The target was an SCP-2 sterol transfer family protein from the Terrabacteria group.

Target sequence: MNALQELGGTAEAALERLNADPEFTLKARKWEGRFKVVRGNDTVVIQMHEGAVDRIEVDPTIFTAADFTIAASKEEWDRLLVREPAPFYQDIYSAWLHHGFTVDGDLEQFFGFHMALRRLQQMLRGIE

Starting minibinder sequence: DRIKPMVDSWMQMPKEIMYDDVALVVKKMKDKPAFIERLLKKIDEKAKDPKETRKKIMEKYAQQ

The two are predicted to dock like this:
């Protein structure tokens, strides 16, 4: 079970959907980097290359590098991923500031691409 | 300039929400003063009224 199951149940399907989305690809333009998404005990690493998702690694080893990590419990992710979330669960940024989401590592990269991440979570909700 | 997109987003928010958000970011990042300095400097560059904006952010920070 992984954090990206909402996009089609596999890493391959998630990659295809992200790269097909015009808003995500626009907001991710020129993104070069790797980030980790942790939902409870489930971890994926997403590699960005030239603004596209190049690779998604499910359950990476401890040796897999990432520039920054977004982490929260399953319960926190469930609260963020409902269609009409409670206050400050509208995006990862707000949940980081007000709730039980953490963002660790290269915060400059997180700030630089937060709008792409906002689109990613909207897609995880099944919105547009 | 990696912090520009977040600062641009802050400039589009209602001002009271932006003041609170930046104050919270500063609190969460108090152990990284060089990054905070870069962030606040970029806000000064982008704000319509930098002096008032900085004052309001500092007031929100002090209320925490």
């Amino acid at each position: 079970m992984n954090a990206l199951q909402e996009l089609g149940g596999t890493a391959e399907a998630a990659l295809e959907r992200l790269n097909a989305d015009p808003e995500f690809t626009l907001k991710a333009r020129k993104w070069e980097g790797r980030f980790k998404v942790v939902r409870g005990n489930d971890t994926v690493v997403i590699q960005m290359h030239e603004g596209a998702v190049d690779r998604i690694e499910v359950d990476p080893t401890i040796f897999t590098a990432a520039d920054f990590t977004i982490a929260a419990s399953k319960e926190e992710w469930d609260r963020l991923l409902v269609r009409e979330p409670a206050p400050f669960y509208q995006d990862i940024y707000s949940a980081w500031l007000h709730h039980g989401f953490t963002v660790d590592g290269d915060l400059e990269q997180f700030f630089g691409f937060h709008m792409a991440l906002r689109r990613l979570q909207q897609m995880l909700r099944g919105i547009e | 300039d990696r912090i520009k997109p977040m600062v641009d987003s802050w400039m589009q928010m209602p001002k009271e929400i932006m003041y609170d958000d930046v104050a919270l970011v500063v609190k969460k990042m108090k152990d990284k003063p060089a990054f905070i300095e870069r962030l606040l400097k970029k806000i000064d560059e982008k704000a319509k009224d930098p002096k008032e904006t900085r004052k309001k952010i500092m007031e929100k920070y002090a209320q925490q």

All structures and binding outcomes here were predicted by computer, and none was measured.

## Mutant 1: R38→Y

The starting design served as the first reference, the best design so far. Its R38, in helix 3, formed a salt bridge with target E108. Predicted binding after R38→Y was far worse than that of the reference. The mutant could not be placed reliably on the target, probably because neutral tyrosine could not replace the charge pairing.

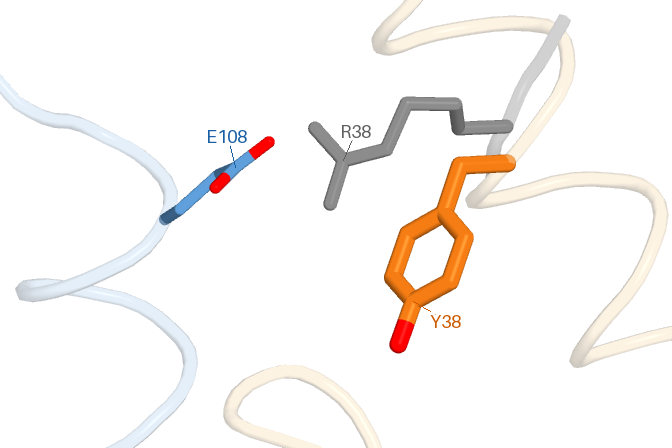
R38→Y beside target E108, with the old side chain gray, the new one orange and the target residue blue. In every panel, a dashed line is a polar contact in that particular model; the description keeps to bonds found in a majority of the models.

## Mutant 2: D21→Y

Binder D21, in helix 2, hydrogen-bonded to target Y93 and lay against Y93 and L97. Taken alone, D21→Y was predicted to bind much less tightly. No dependable complex emerged, suggesting that a bulky ring was a poor substitute for the short carboxylate.

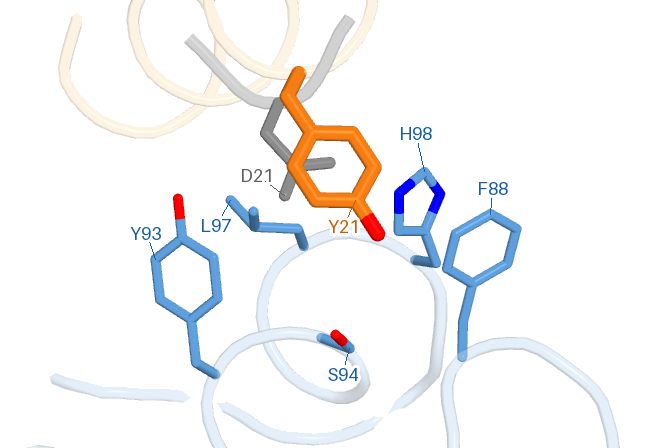
D21→Y among target F88, Y93, S94, L97 and H98.

## Mutant 3: W10→I

W10, in the binder's helix 1, also hydrogen-bonded to target Y93. For W10→I, the predicted outcome was a large loss of affinity. The binding geometry became uncertain, perhaps because isoleucine has nothing to replace the hydrogen-bonding NH of the indole ring.

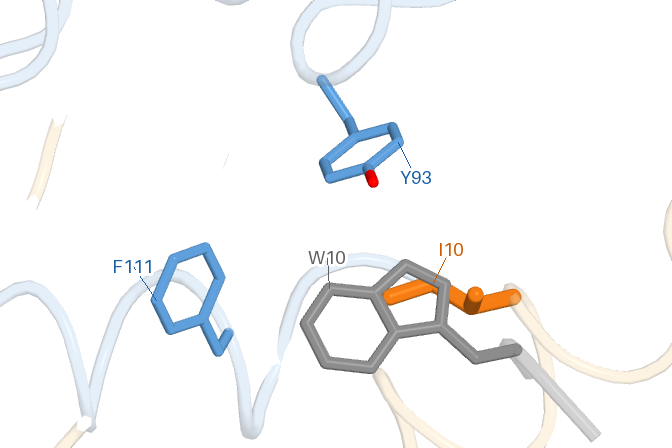
W10→I near target Y93 and F111.

## Mutant 4: D21→P and K28→H

In binder helix 2, D21 engaged target Y93 and L97, while K28 lay along target W96 and L97 and hydrogen-bonded to the W96 backbone. The double mutant lost much of its predicted affinity. Its placement was unresolved. Proline may have distorted the helix, or histidine may have lacked lysine's reach.

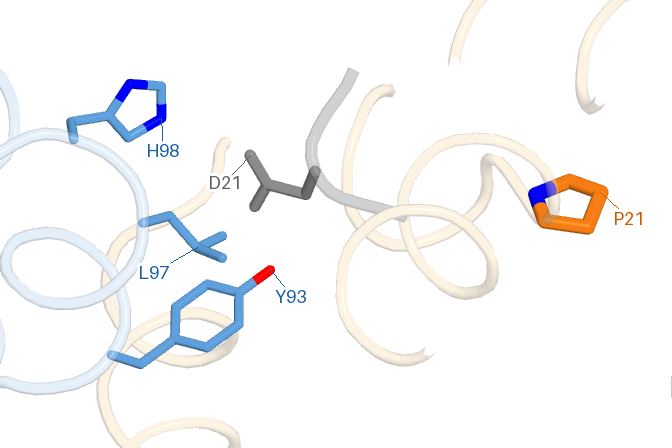
D21→P, overlaid on the reference pose, with target Y93, L97 and H98.

## Mutant 5: D21→F

Phenylalanine replaced binder D21, the polar partner of target Y93 and a neighbor of L97. Modelled with the target, this mutant seemed a far weaker binder. It found no convincing fit, plausibly because the ring added bulk while removing both the charge and the hydrogen bond.

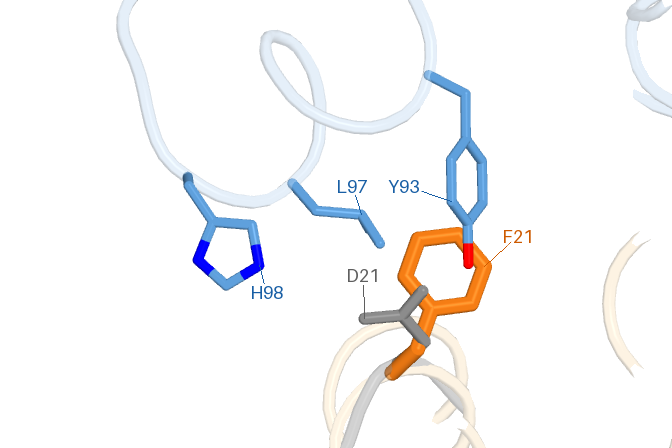
D21→F, overlaid on the reference pose, with target Y93, L97 and H98.

## Mutant 6: M6→Y and V25→A

Binder M6, in helix 1, nestled against target Y93, F111 and H114, and binder V25, in helix 2, met target W96, L97 and F111. The computed verdict on the pair was strongly unfavorable. No trustworthy contacts emerged. Rigid tyrosine could have crowded the aromatic patch, or alanine could have left a hollow.

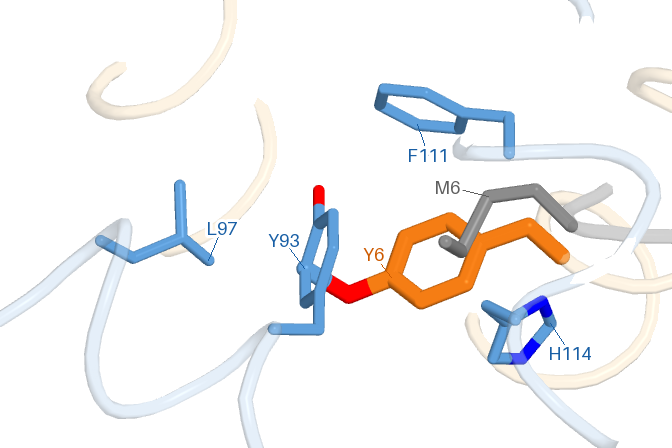
M6→Y among target Y93, L97, F111 and H114.

## Mutant 7: M6→D

Aspartate took the place of binder M6 amid the rings of target Y93, F111 and H114. Binding after M6→D was computed to be much poorer than that of the reference. The complex was ill defined, likely reflecting the cost of burying a charge where a flexible, nonpolar chain had been.

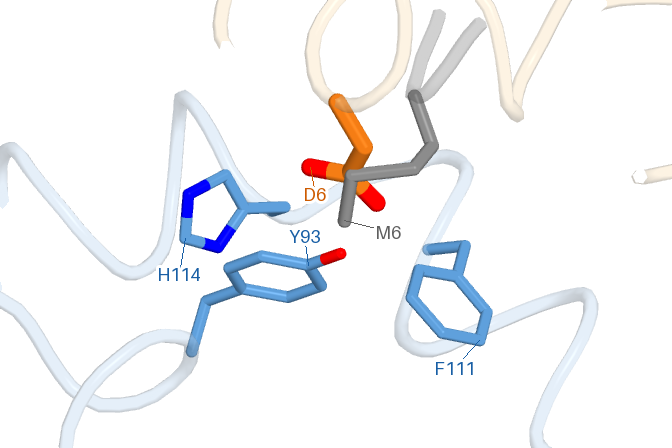
M6→D with target Y93, F111 and H114.

## Mutant 8: M29→F

M29, in binder helix 2, touched target L107. On its own, M29→F was expected to tighten binding. F29 kept L107 and also reached target W96, so the broader ring probably covered more hydrophobic surface in this background. This mutant became the reference.

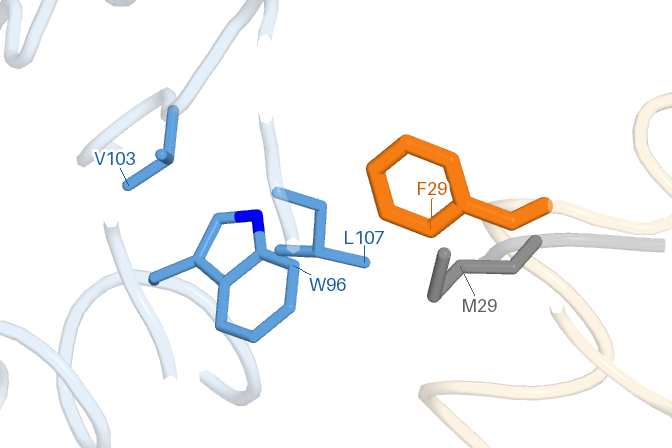
M29→F near target W96, V103 and L107.

## Mutant 9: I3→L

Binder I3, in helix 1, only grazed target E108 and F111. The prediction for I3→L was a steep fall in affinity. No reliable arrangement was found, and the slight original contacts did not explain why merely moving a side-chain branch cost so much.

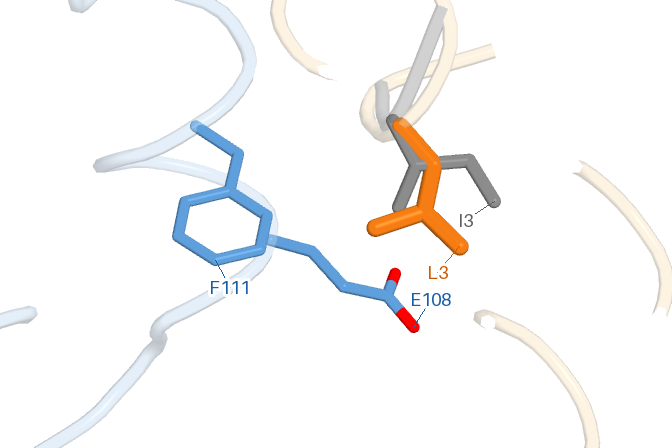
I3→L beside target E108 and F111.

## Mutant 10: K28→G

This substitution removed the binder side chain that rested on target W96 and L97 and bonded to the W96 backbone. The K28→G mutant lost predicted affinity heavily. Its position on the target was uncertain. Besides giving up those contacts, flexible glycine may have loosened helix 2.

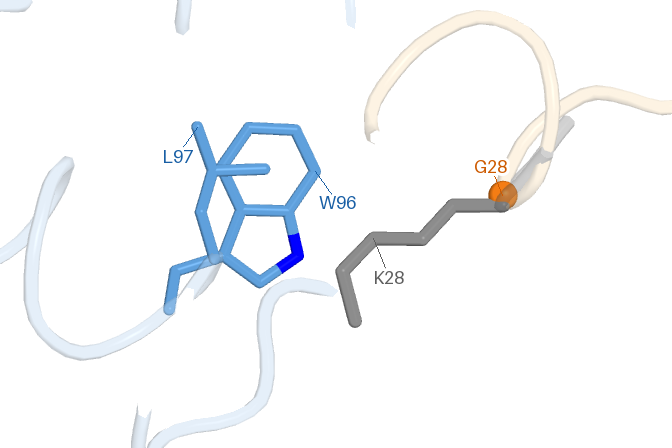
K28→G, overlaid on the reference pose, with target W96 and L97.

## Mutant 11: M6→W and F35→L

Binder M6 contacted target Y93, F111 and H114, while F35, in binder helix 3, leaned on target E108 and F111. As modelled, the double mutant appeared to bind far more weakly. It had no well-defined pose. Oversized tryptophan would fit the other losses at position 6, but leucine's share could not be separated.

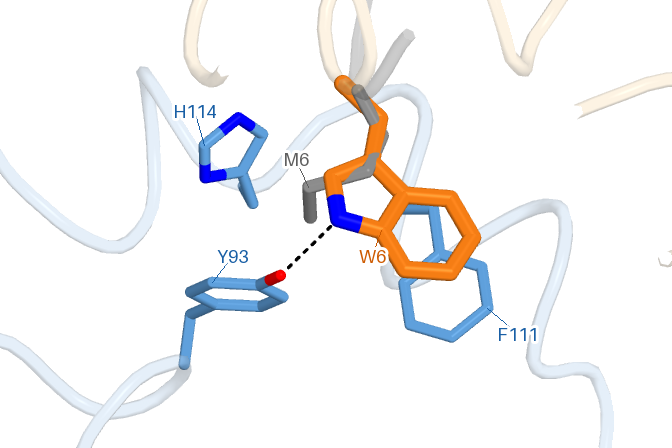
M6→W with target Y93, F111 and H114.

## Mutant 12: V25→I and K28→R

Binder V25 and K28 both touched target W96 and L97, with K28 also bonding to the W96 backbone. For these conservative substitutions, the predicted verdict was very unfavorable. R28 hydrogen-bonded to both target residues' backbones, but I25 and R28 now packed only against L97. Binder W10 gained packing with target Y93, while binder M13 and L24 lost Y93 and L97, respectively. The larger side chains may have disturbed a close fit.

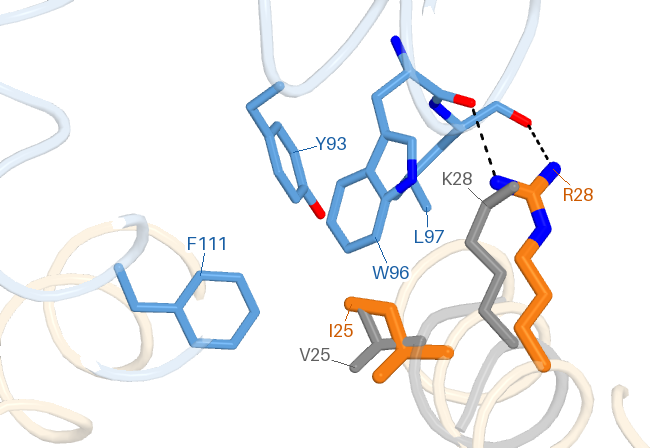
V25→I and K28→R with target Y93, W96, L97 and F111.

## Mutant 13: I3→L and F35→Q

Binder I3 brushed target E108 and F111, and binder F35 sat against both. Predicted binding after the two substitutions was better than that of the reference. L3 packed against E108, Q35 only skimmed it, and binder F29 traded target W96 for F111. Since I3→L alone had fared badly, replacing the ring at 35 may have made room for leucine, though F35→Q was never tried alone. Both substitutions were carried forward.

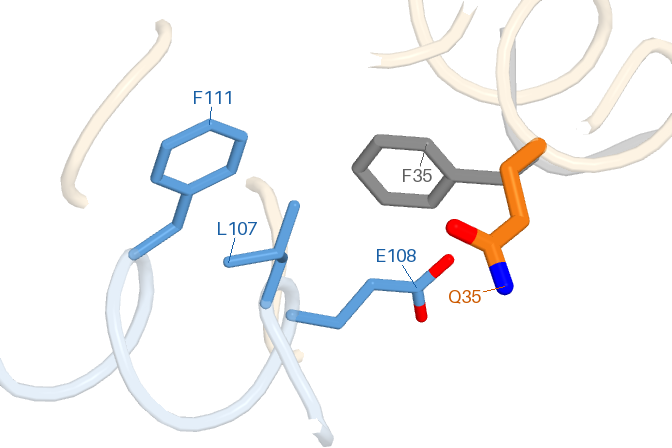
F35→Q near target L107, E108 and F111.

## Mutant 14: R38→H

In the new reference, binder R38 still paired with target E108. By itself, R38→H was predicted to weaken binding. H38 touched E108 and hydrogen-bonded to it. Among other shifts, binder Q35 gained a hydrogen bond to the target L107 backbone, and the backbone of binder P5 lost one to target H114. Mostly neutral histidine probably made up for only part of the salt bridge.

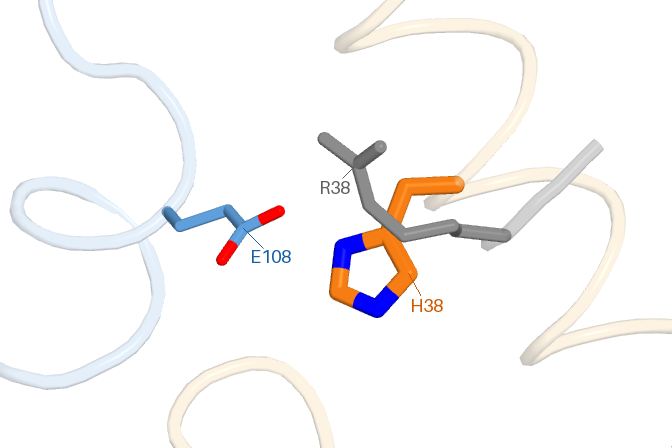
R38→H beside target E108.

## Mutant 15: R38→T

Threonine next replaced binder R38 opposite target E108. The computed outcome was a large drop in affinity. T38 scarcely reached E108, the binder shifted, and its F29 lost target F111. Together with tyrosine and histidine, this suggested that the position needed both length and positive charge.

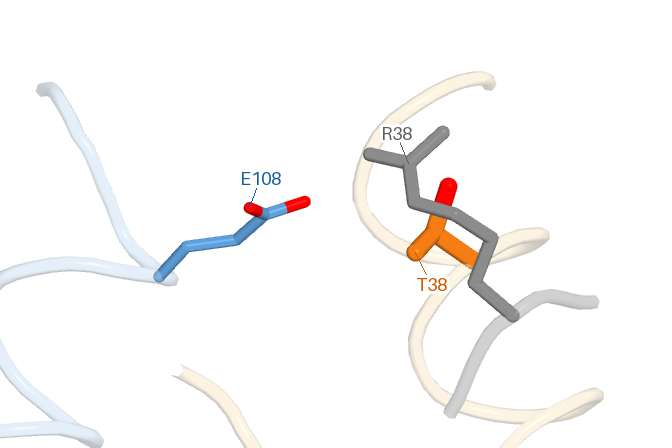
R38→T beside target E108.

## Mutant 16: D21→F and K28→F

Binder D21 and K28 both touched target L97 and hydrogen-bonded to target Y93 and the W96 backbone, respectively. The double mutant was predicted to lose much of its affinity. No credible pose emerged. Neither ring could supply those bonds, and D21→F alone had already been damaging in the starting design.

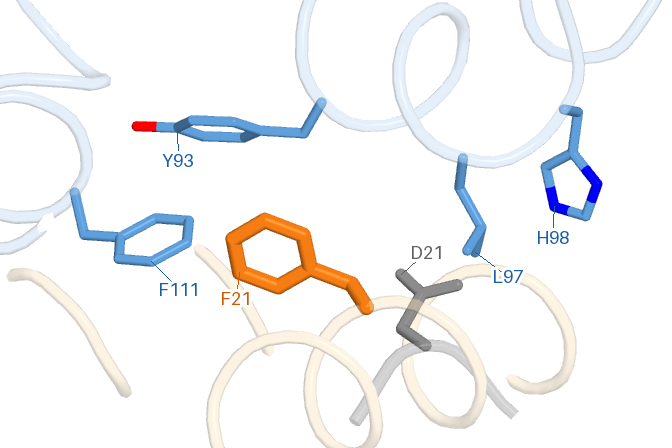
D21→F among target Y93, L97, H98 and F111.

## Mutant 17: F29→M

Binder F29, now against target L107 and F111, was returned to methionine. In the modelled complex, this mutant seemed a stronger binder. M29 kept both contacts, binder L3 gained F111, and binder K32 formed a salt bridge with target D104, although binder D31 brought a like charge near it. With L3 and Q35 present, flexible methionine may have let the surfaces settle better, reversing the earlier preference. This mutant became the reference.

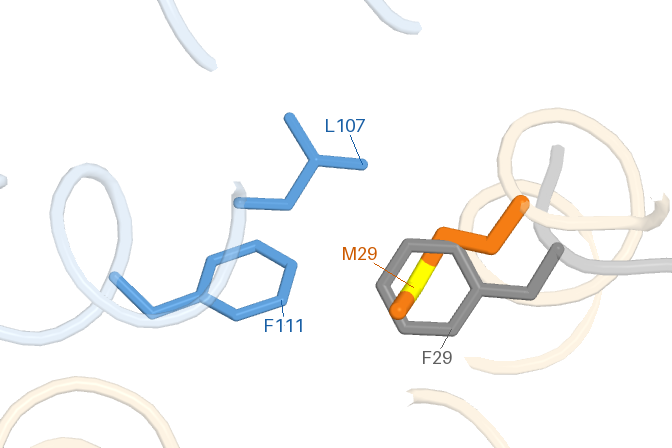
F29→M with target L107 and F111.

## Mutant 18: K55→R

K55, in binder helix 4, made no lasting contact with the target. For K55→R, the predicted binding verdict was unfavorable. R55 made none either, while binder V25 gained target Y93 and binder L39 lost target F111. Any effect was presumably indirect, and the contacts gave no clear cause.

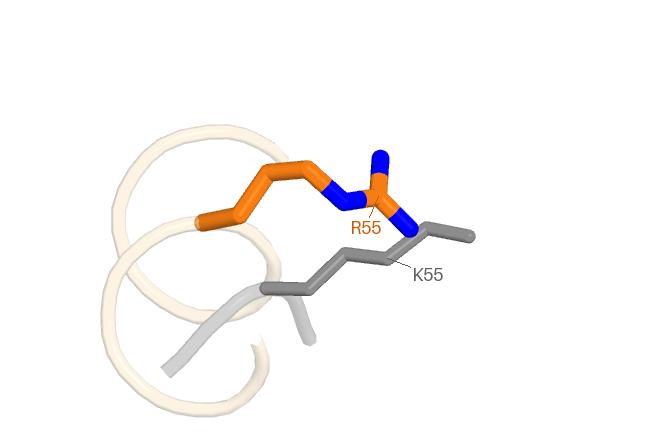
K55→R, with no target residue near enough to be drawn.

## Mutant 19: S9→Q and D21→Y

Binder S9, in helix 1, hydrogen-bonded to target H114, and binder D21 engaged target Y93 and L97. Computed binding after both substitutions was far below that of the reference. Y21 preserved the aspartate's contacts, including the hydrogen bond, but Q9 lost H114. Despite some new packing elsewhere, binder P5 lost target G112, and binder V25 lost target W96 and F111. Added bulk at either position may have pried the surfaces apart.

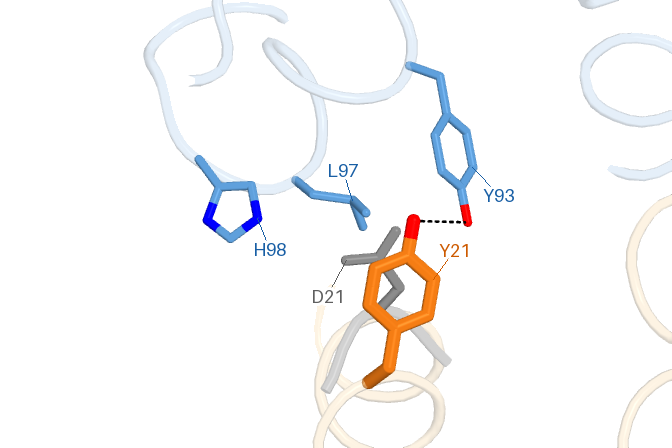
D21→Y with target Y93, L97 and H98.

## What the predictions favored

The best design was mutant 17, predicted to bind far better than the start and differing from it only by I3→L and F35→Q.

Final sequence: DRLKPMVDSWMQMPKEIMYDDVALVVKKMKDKPAQIERLLKKIDEKAKDPKETRKKIMEKYAQQ

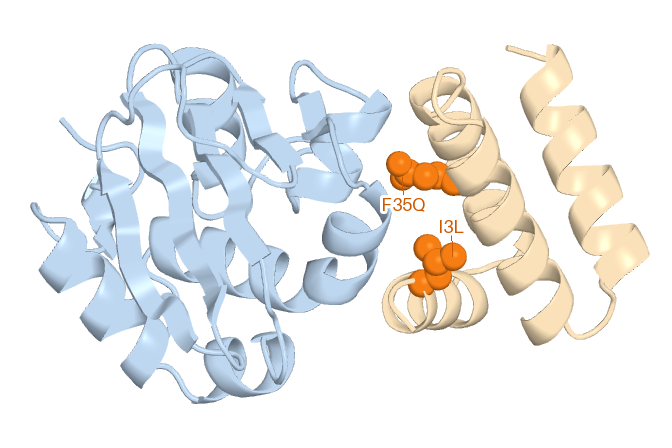
The final complex, with the target pale blue, the binder pale orange, and the I3→L and F35→Q side chains as orange spheres.

The predictions favored a binder that covered target Y93, W96, L97, L107 and F111 with moderately sized nonpolar side chains, supplied by its L3, M6, L24, V25, M29 and L39. Around these, they favored polar binder residues of matching reach: small S9 for target H114, the donor W10 and short D21 for target Y93, and long K28 for the target W96 backbone. Positive binder residues met the target's acids, R38 pairing with E108 and K32 with D104, while the backbone of binder R2 and P5 bonded to target G112 and H114.

The predictions disfavored a negative charge at binder position 6, aromatic rings at 21, and the loss of W10, K28 or R38. Larger residues at 6, 9, 25 and 28 also fared poorly, though only tested in pairs. Positions 3, 29 and 35 were best judged together, since leucine at 3 was favored only alongside glutamine at 35, and that pair switched the preference at 29 from phenylalanine to methionine.